# Designing a nanobody against a heavy-metal-associated domain

The target is a heavy-metal-associated domain-containing protein from Blautia sp.

Target sequence: NKTLVKVTVNVEGMMCGHCEAHVNKAIQAAFGAEDVVSSHENGTTVFSVPEKVDEAKVEEVIKEAGYEFKGITQE

Starting nanobody, numbered sequentially along the chain: QVQLQESGGGLVQPGGSLRLSCAASGSDISFAVLGWYRQDPGKGRELVALINHMGFTNYAGSVKGRFTISRDNAKNTVYLEMSSLKPEDTAVYYCNARDYDSDYGYDDFWGQGTQVTVSS

The predicted pose of the binder on its target:
């Protein structure tokens, strides 16, 4: 009924693939997203959901995973 | 399965210090994200401090500069050094280990809590 919303989160503190995996799993657990891609080189986590997410919830999820939330866009 | 045991809570006067310890058993927590949360009666748990597997830390704004989280992976233990304590810090403090060694998402493990009371 709707196209998916692409969410891009700017994340500081990821230094390696283990960090990327942790952020991916945190986002998967919080939002049920299956296509989560985190890049420590770009400082981003990108995923798709059927509806826009609560941006404050995303910030909470990133902080609870042990990283720094620096911004978000949803399109 | 991880079991967490907190210690170091107690009664302290404003301006005082405490050191909380949380020892893990049952599994190695070296790759877990470790944290301290606190809870007032009738409210949800509030994040106090986290330390990830790389040693990077996040703090709640209300405790930044006063509390320090650290981990000792060889002892399977996480610590919270609390200084300049205020009555507002009174709460039950819970140790958390968030383990990402699962097929999907993560598992949370919690201690039973230790009471910290800041009062004259």
């Amino acid at each position: 009924n709707k196209t998916l919303v692409k969410v891009t989160v700017n994340v500081e503190g990821m230094m390696c693939g283990h960090c990327e995996a942790h952020v991916n799993k945190a986002i998967q657990a919080a939002f049920g997203a299956e296509d989560v891609v985190s890049s420590h080189e770009n400082g981003t986590t990108v995923f798709s959901v059927p509806e826009k997410v609560d941006e404050a919830k995303v910030e909470e999820v990133i902080k609870e995973a042990g990283y720094e939330f620096k911004g978000i866009t949803q399109e | 399965q991880v079991q967490l045991q907190e210690s170091g809570g107690g009664l302290v006067q404003p301006g005082g210090s405490l050191r909380l310890s949380c020892a893990a058993s049952g599994s190695d927590i070296s790759f877990a994200v470790l944290g301290w949360y606190r809870q007032d009666p009738g409210k949800g748990r509030e994040l106090v401090a986290l330390i990830n597997h790389m040693g990077f830390t996040n703090y709640a704004g209300s405790v930044k500069g006063r509390f320090t989280i650290s981990r000792d992976n060889a002892k399977n233990t996480v610590y919270l050094e609390m200084s300049s304590l205020k009555p507002e810090d009174t709460a039950v403090y819970y140790c958390n280990a968030r383990d990402y060694d699962s097929d999907y998402g993560y598992d949370d493990f919690w201690g039973q809590g230790t009471q910290v009371t800041v009062s004259s």

All structures and binding effects here are computed, not measured.

## CDR3 and CDR1 along the target's helices

What happens when the binder takes the mutation Y100R?

Prediction: It is predicted to be damaging. In the parent sequence, Y100 of CDR3 rests against target H22, K25 and A26, and its backbone hydrogen-bonds to K25. The arginine design has no reliable pose, perhaps because a flexible, positive side chain is a poor substitute for a ring beside a lysine.

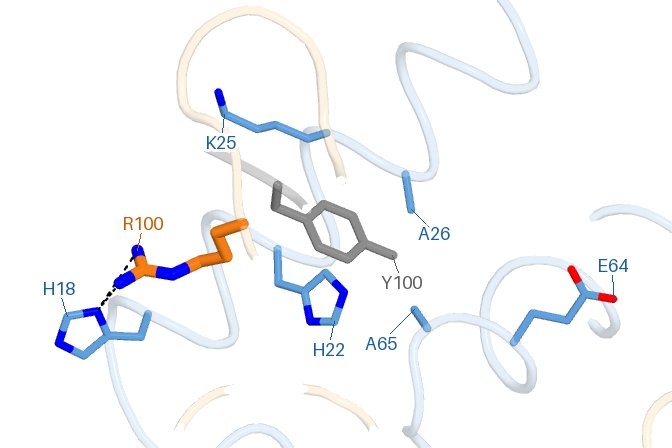
Y100R near target H22, K25 and A26, with the old side chain gray, the new one orange and target residues blue. Throughout, dashed lines are the polar contacts of just the one model drawn; a bond that most other predictions lack is treated as absent in the text.

How does Y100L fare at the same position?

Prediction: Computed binding goes down. Leucine is hydrophobic and uncharged, yet this design cannot be placed with confidence either. The surface around target H22 and K25 may prefer a broad, flat ring to a branched chain.

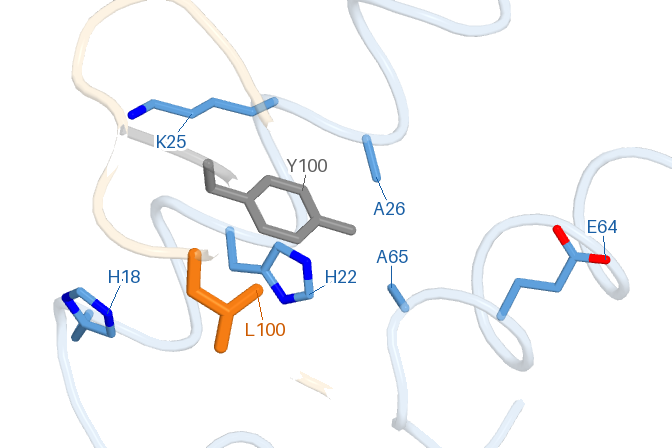
Y100L beside target H22, K25 and A26.

What does F31Y do in CDR1?

Prediction: The mutation is predicted to be neutral, and the parent sequence stays. Either ring lies against target H18, and the added hydroxyl finds no new partner.

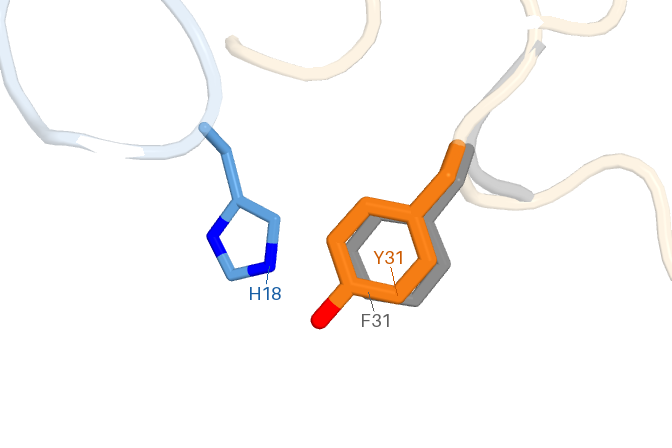
F31Y next to target H18.

What if V33T and Y100F are made together?

Prediction: The pair is predicted to be strongly advantageous, and this design becomes the parent sequence. Threonine keeps valine's packing against target A65 and adds a hydrogen bond to its backbone. Binder F100 retains the contacts with target H22 and K25, backbone bond included, while trading A26 for A65. Binder N52 also settles against target G66. The new hydrogen bond and the less polar ring could both help, but this design cannot separate them.

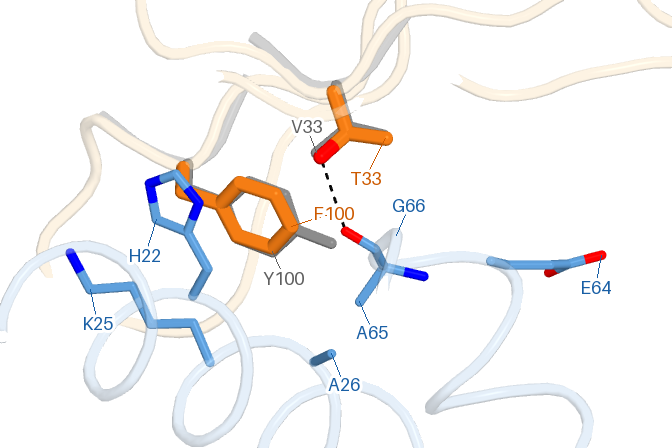
V33T and Y100F with target H22, K25, A65 and G66.

Further along CDR3, what is the effect of S102I?

Prediction: Computed binding falls sharply. Binder S102 hydrogen-bonds through its backbone to target K25, whereas the isoleucine design has no dependable pose. A bulky, branched side chain may disturb the loop shape that this bond requires.

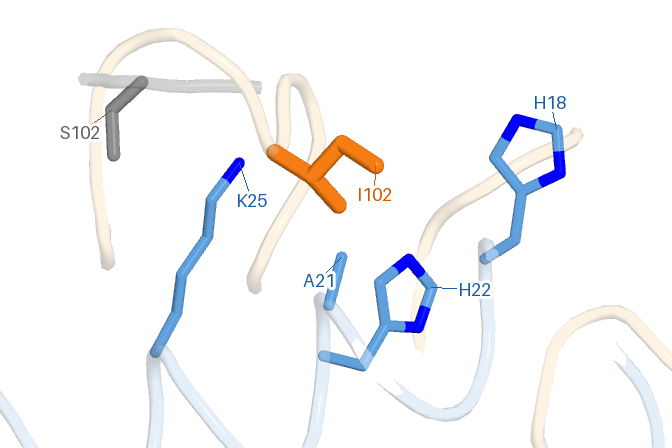
S102I overlaid on the parent's pose, near target H22 and K25.

And what of Y106R?

Prediction: This mutation is predicted to be highly deleterious. The tyrosine covers target A26 and A29, and with arginine the binder's placement becomes uncertain. Two alanines offer a small nonpolar patch that probably suits a ring better than a charge.

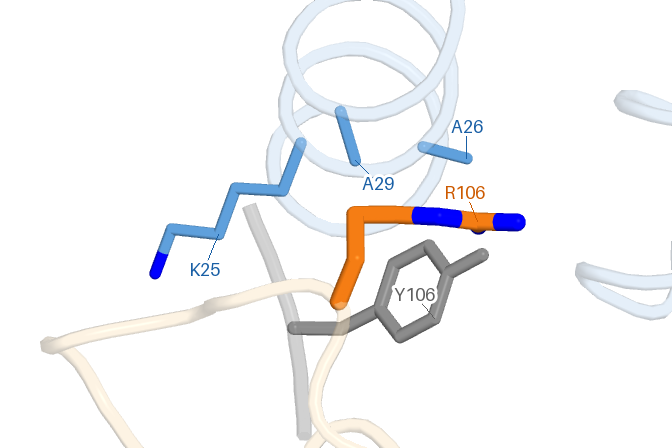
Y106R overlaid on the parent's pose, beside target A26 and A29.

## CDR2 and position 104

What comes of moving a side-chain branch with L50I?

Prediction: Computed binding goes up, and I50 joins the parent sequence. Both isomers lean on target E64. Elsewhere, binder N58 gains a hydrogen bond to the backbone of target K63, while binder N52 loses its packing against target Y67. A subtle change in fit is plausible, though the contacts give no clear explanation.

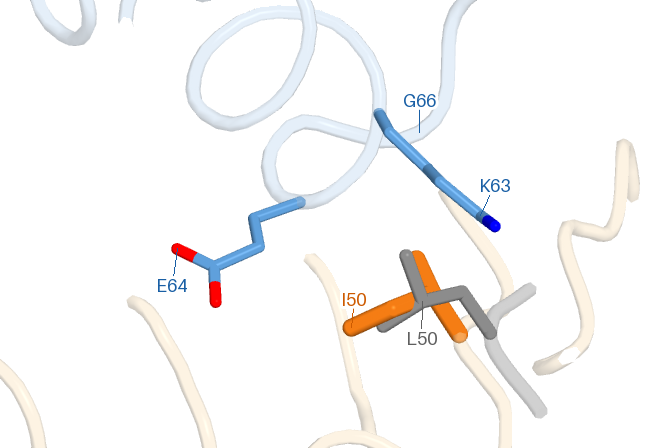
L50I among target K63, E64 and G66.

How does a design with both N58Y and Y104G compare?

Prediction: The combination is predicted to be severely damaging. Binder Y58 still meets target K63 but lacks asparagine's hydrogen bonds to the backbone at target K63 and Y67. Binder Y104 packs against target Q28 and bonds to the target backbone at Q28, G32 and A33, whereas glycine only grazes that region. Binder I50 also loses target E64, and binder G105 its backbone bond to target Q28. Either mutation could be responsible.

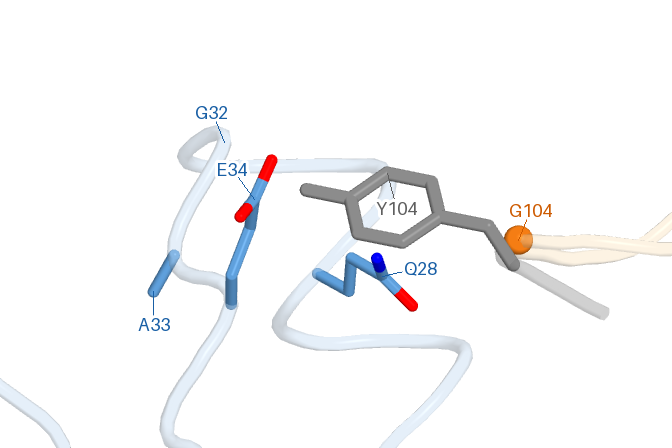
Y104G near target Q28, G32 and A33.

What follows from H53L?

Prediction: It is predicted to be beneficial and is carried into the parent sequence. Leucine gives up histidine's hydrogen bond to target H22 but still nestles against target H18, C19 and H22, suggesting that nonpolar fit matters more here. Nearby, binder I50 reaches target G66, and binder N52 gains packing with target Y67 and a bond to the backbone of target G13. The gain comes despite lost hydrogen bonds from binder N58 to target K63 and Y67, and from binder Y104 to target A33.

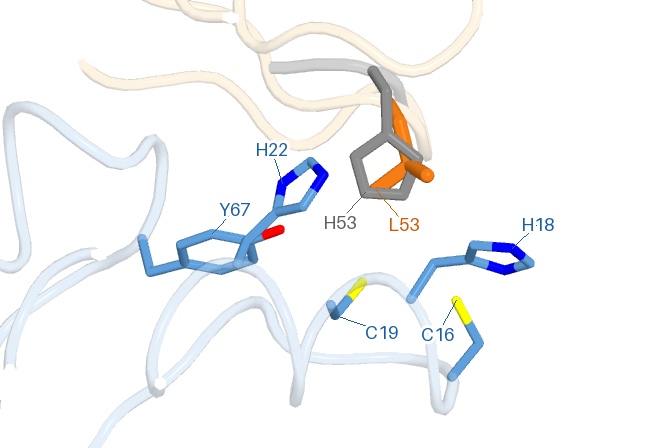
H53L beside target H18, C19 and H22.

## CDR3 and position 56

What happens when F100Y restores the hydroxyl?

Prediction: Computed binding goes down. Tyrosine keeps the contacts with target H22 and K25 but loses A26 and A65, and the backbone of binder F31 no longer bonds to target H22. This single mutation shows that phenylalanine is favored in the current parent sequence, possibly because the alanines suit a ring with no polar tip.

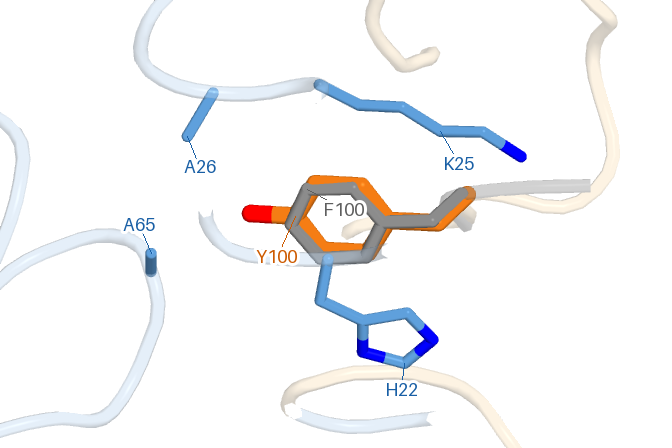
F100Y among target H22, K25, A26 and A65.

How does another ring perform, in F100H?

Prediction: Histidine is predicted to be strongly deleterious. No trustworthy pose emerges to replace phenylalanine's fit against target H22, K25, A26 and A65. Being aromatic seems insufficient when the ring is smaller and more polar.

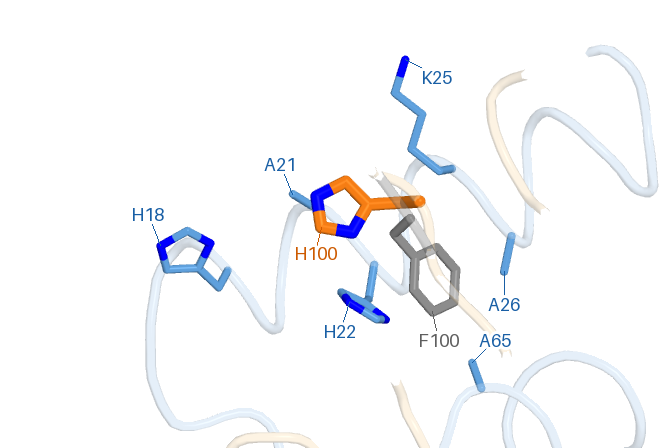
F100H with target H22, K25, A26 and A65.

What does adding a side chain through G105Y do?

Prediction: Computed binding drops steeply. Glycine only brushes target K25, Q28 and A29, and tyrosine makes no lasting contact. Binder T33 loses its packing and hydrogen bond with target A65, while target E64 exchanges binder I50 for binder Y37 and L47. These distant changes suggest that the whole binder shifts.

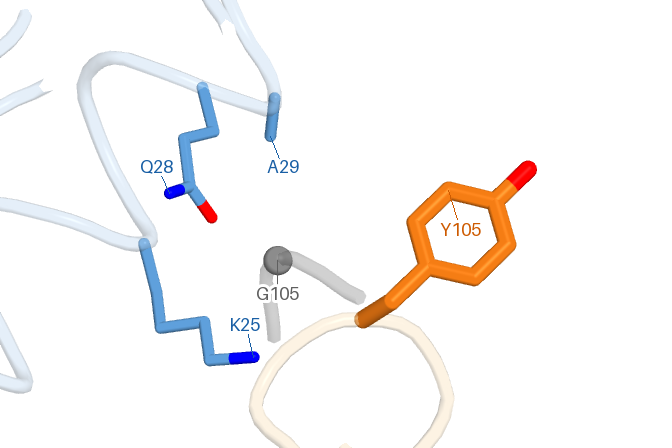
G105Y near target K25, Q28 and A29.

What if F56V is paired with Y104D?

Prediction: Together they are predicted to be damaging. Binder F56 spans target E12, G13, M15, Y67 and E68, but valine reaches only G13 and M15. Aspartate at 104 gives up tyrosine's packing and hydrogen bond with target Q28, and binder F100 loses target A26. Removing either ring may account for the decline.

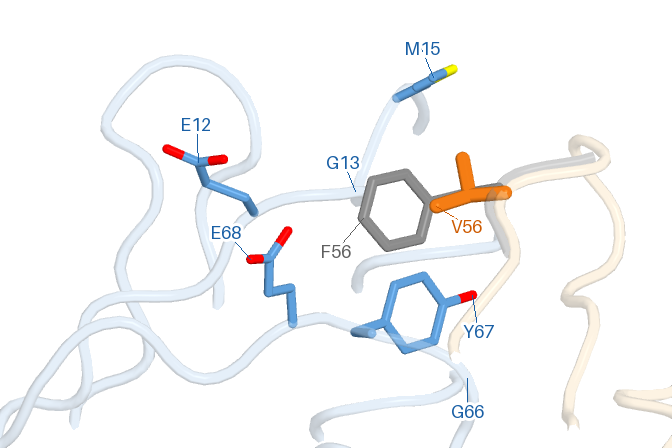
F56V beside target E12, G13, M15, Y67 and E68.

## Position 98 and other loop sites

What is the effect of R98G at the start of CDR3?

Prediction: The mutation is predicted to be highly damaging. Binder R98 forms a salt bridge with target E64. Glycine has neither the charge nor the reach for it, which may be why the design has no convincing pose.

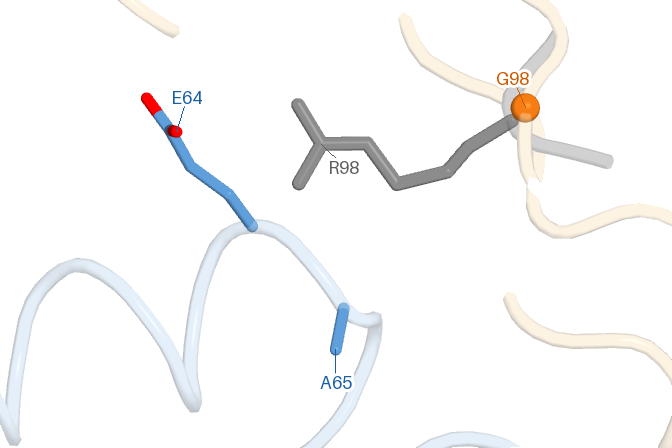
R98G overlaid on the parent's pose, near target E64 and A65.

How do two asparagines, R98N and G105N, fare?

Prediction: Computed binding goes far down, and the binder's position is unresolved. Neutral asparagine cannot form the salt bridge to target E64, and a side chain at 105 may crowd the loop near target Q28. Their separate effects are unknown.

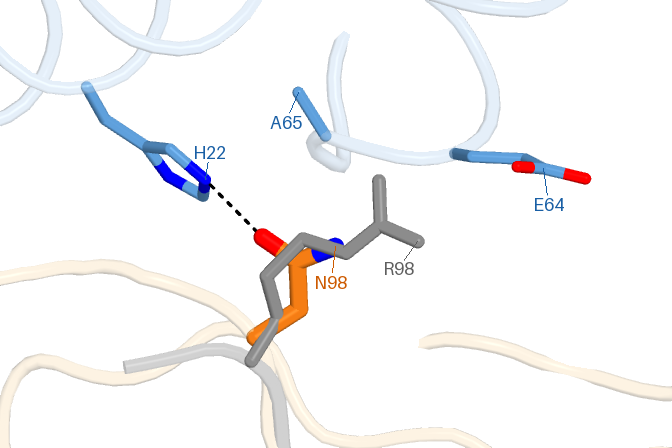
R98N with target H22, E64 and A65.

What about N58E together with F100S?

Prediction: This pair is predicted to be severely deleterious, and no reliable complex emerges. In the parent sequence, N58 now only skims target K63, Y67 and E68, while F100 packs between the target's helices. Losing the ring is a plausible cause, but placing glutamate near target E68 could also contribute.

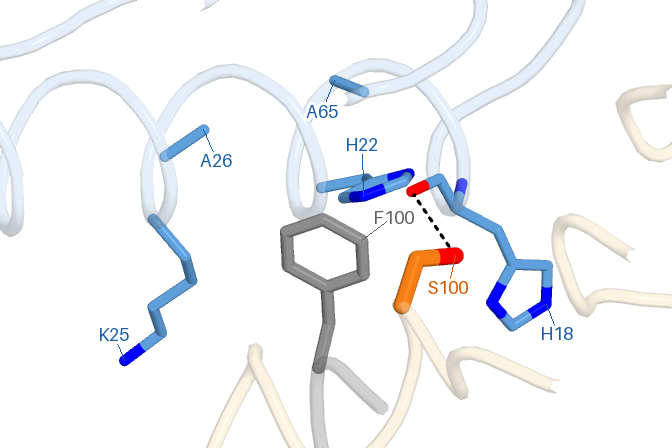
F100S among target H22, K25, A26 and A65.

How does the binder respond to G105F?

Prediction: Computed binding declines greatly. Glycine's glancing contact with target K25, Q28 and A29 gives way to an uncertain pose. As in the tyrosine and asparagine designs, the loop may need glycine's small size or backbone freedom.

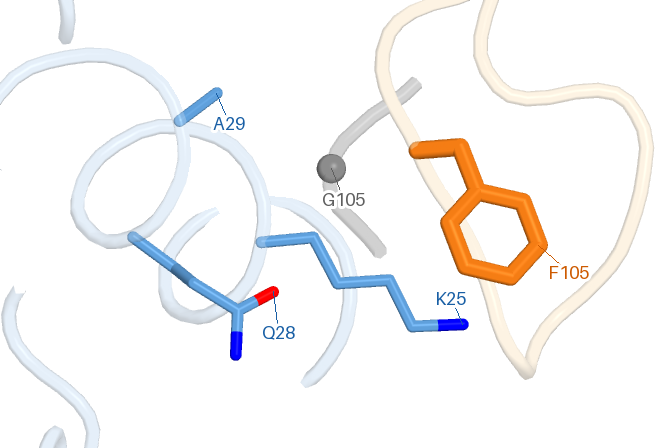
G105F overlaid on the parent's pose, beside target K25, Q28 and A29.

What does exchanging one large side chain for another do in R98W?

Prediction: Tryptophan is predicted to be very damaging. It offers no charge to pair with target E64, and the design cannot be confidently placed. Together with the glycine and asparagine designs, this suggests that the salt bridge matters more than bulk.

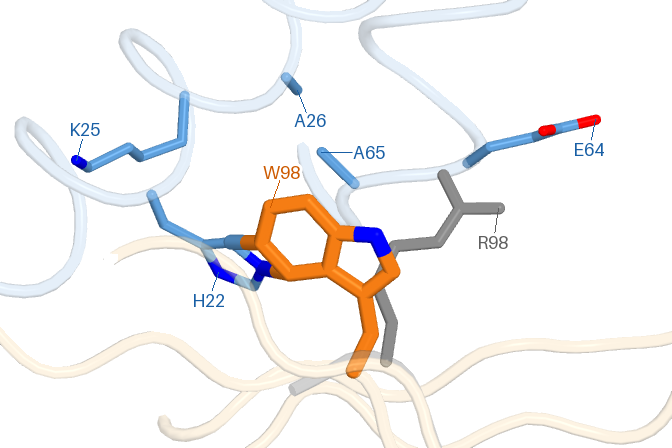
R98W near target H22, E64 and A65.

## What the target wants from a binder

The best design carries V33T, L50I, H53L and Y100F. Its predicted binding is far better than that of the starting nanobody, and its interface is modelled with confidence.

Final sequence: QVQLQESGGGLVQPGGSLRLSCAASGSDISFATLGWYRQDPGKGRELVAIINLMGFTNYAGSVKGRFTISRDNAKNTVYLEMSSLKPEDTAVYYCNARDFDSDYGYDDFWGQGTQVTVSS

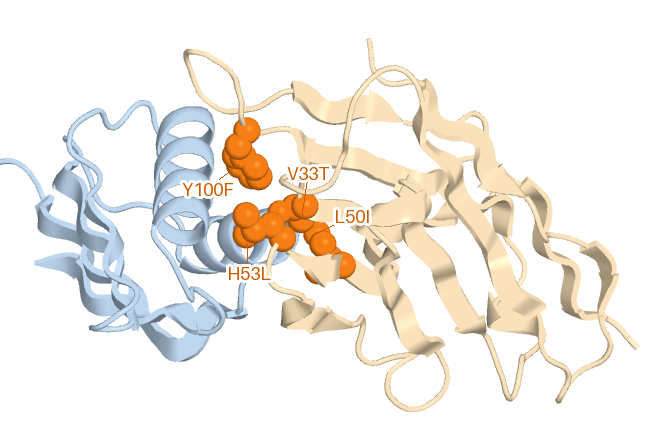
The final complex, with the target pale blue, the binder pale orange and side chains that differ from the start as orange spheres.

In CDR3, the predictions favor arginine at 98 to pair with target E64, and phenylalanine at 100 against target H22, K25, A26 and A65. They also favor small residues at S102 and G105, and tyrosine at 106 over target A26 and A29.

In the other loops, they favor leucine at 53 against target H18, C19 and H22, and isoleucine at 50 against target E64 and G66. Either phenylalanine or tyrosine serves at 31. Binder T33 and N52 supply hydrogen bonds to the target backbone, while the rings of binder F56 and Y104 cover the regions around target M15 and Q28. Support for these four is less direct, since N52 is never varied and the others change only alongside a second mutation.

The predictions disfavor removing the charge at 98, putting a polar or non-aromatic side chain at 100, adding bulk at 102 or 105, and placing arginine at 106 over the target's alanines.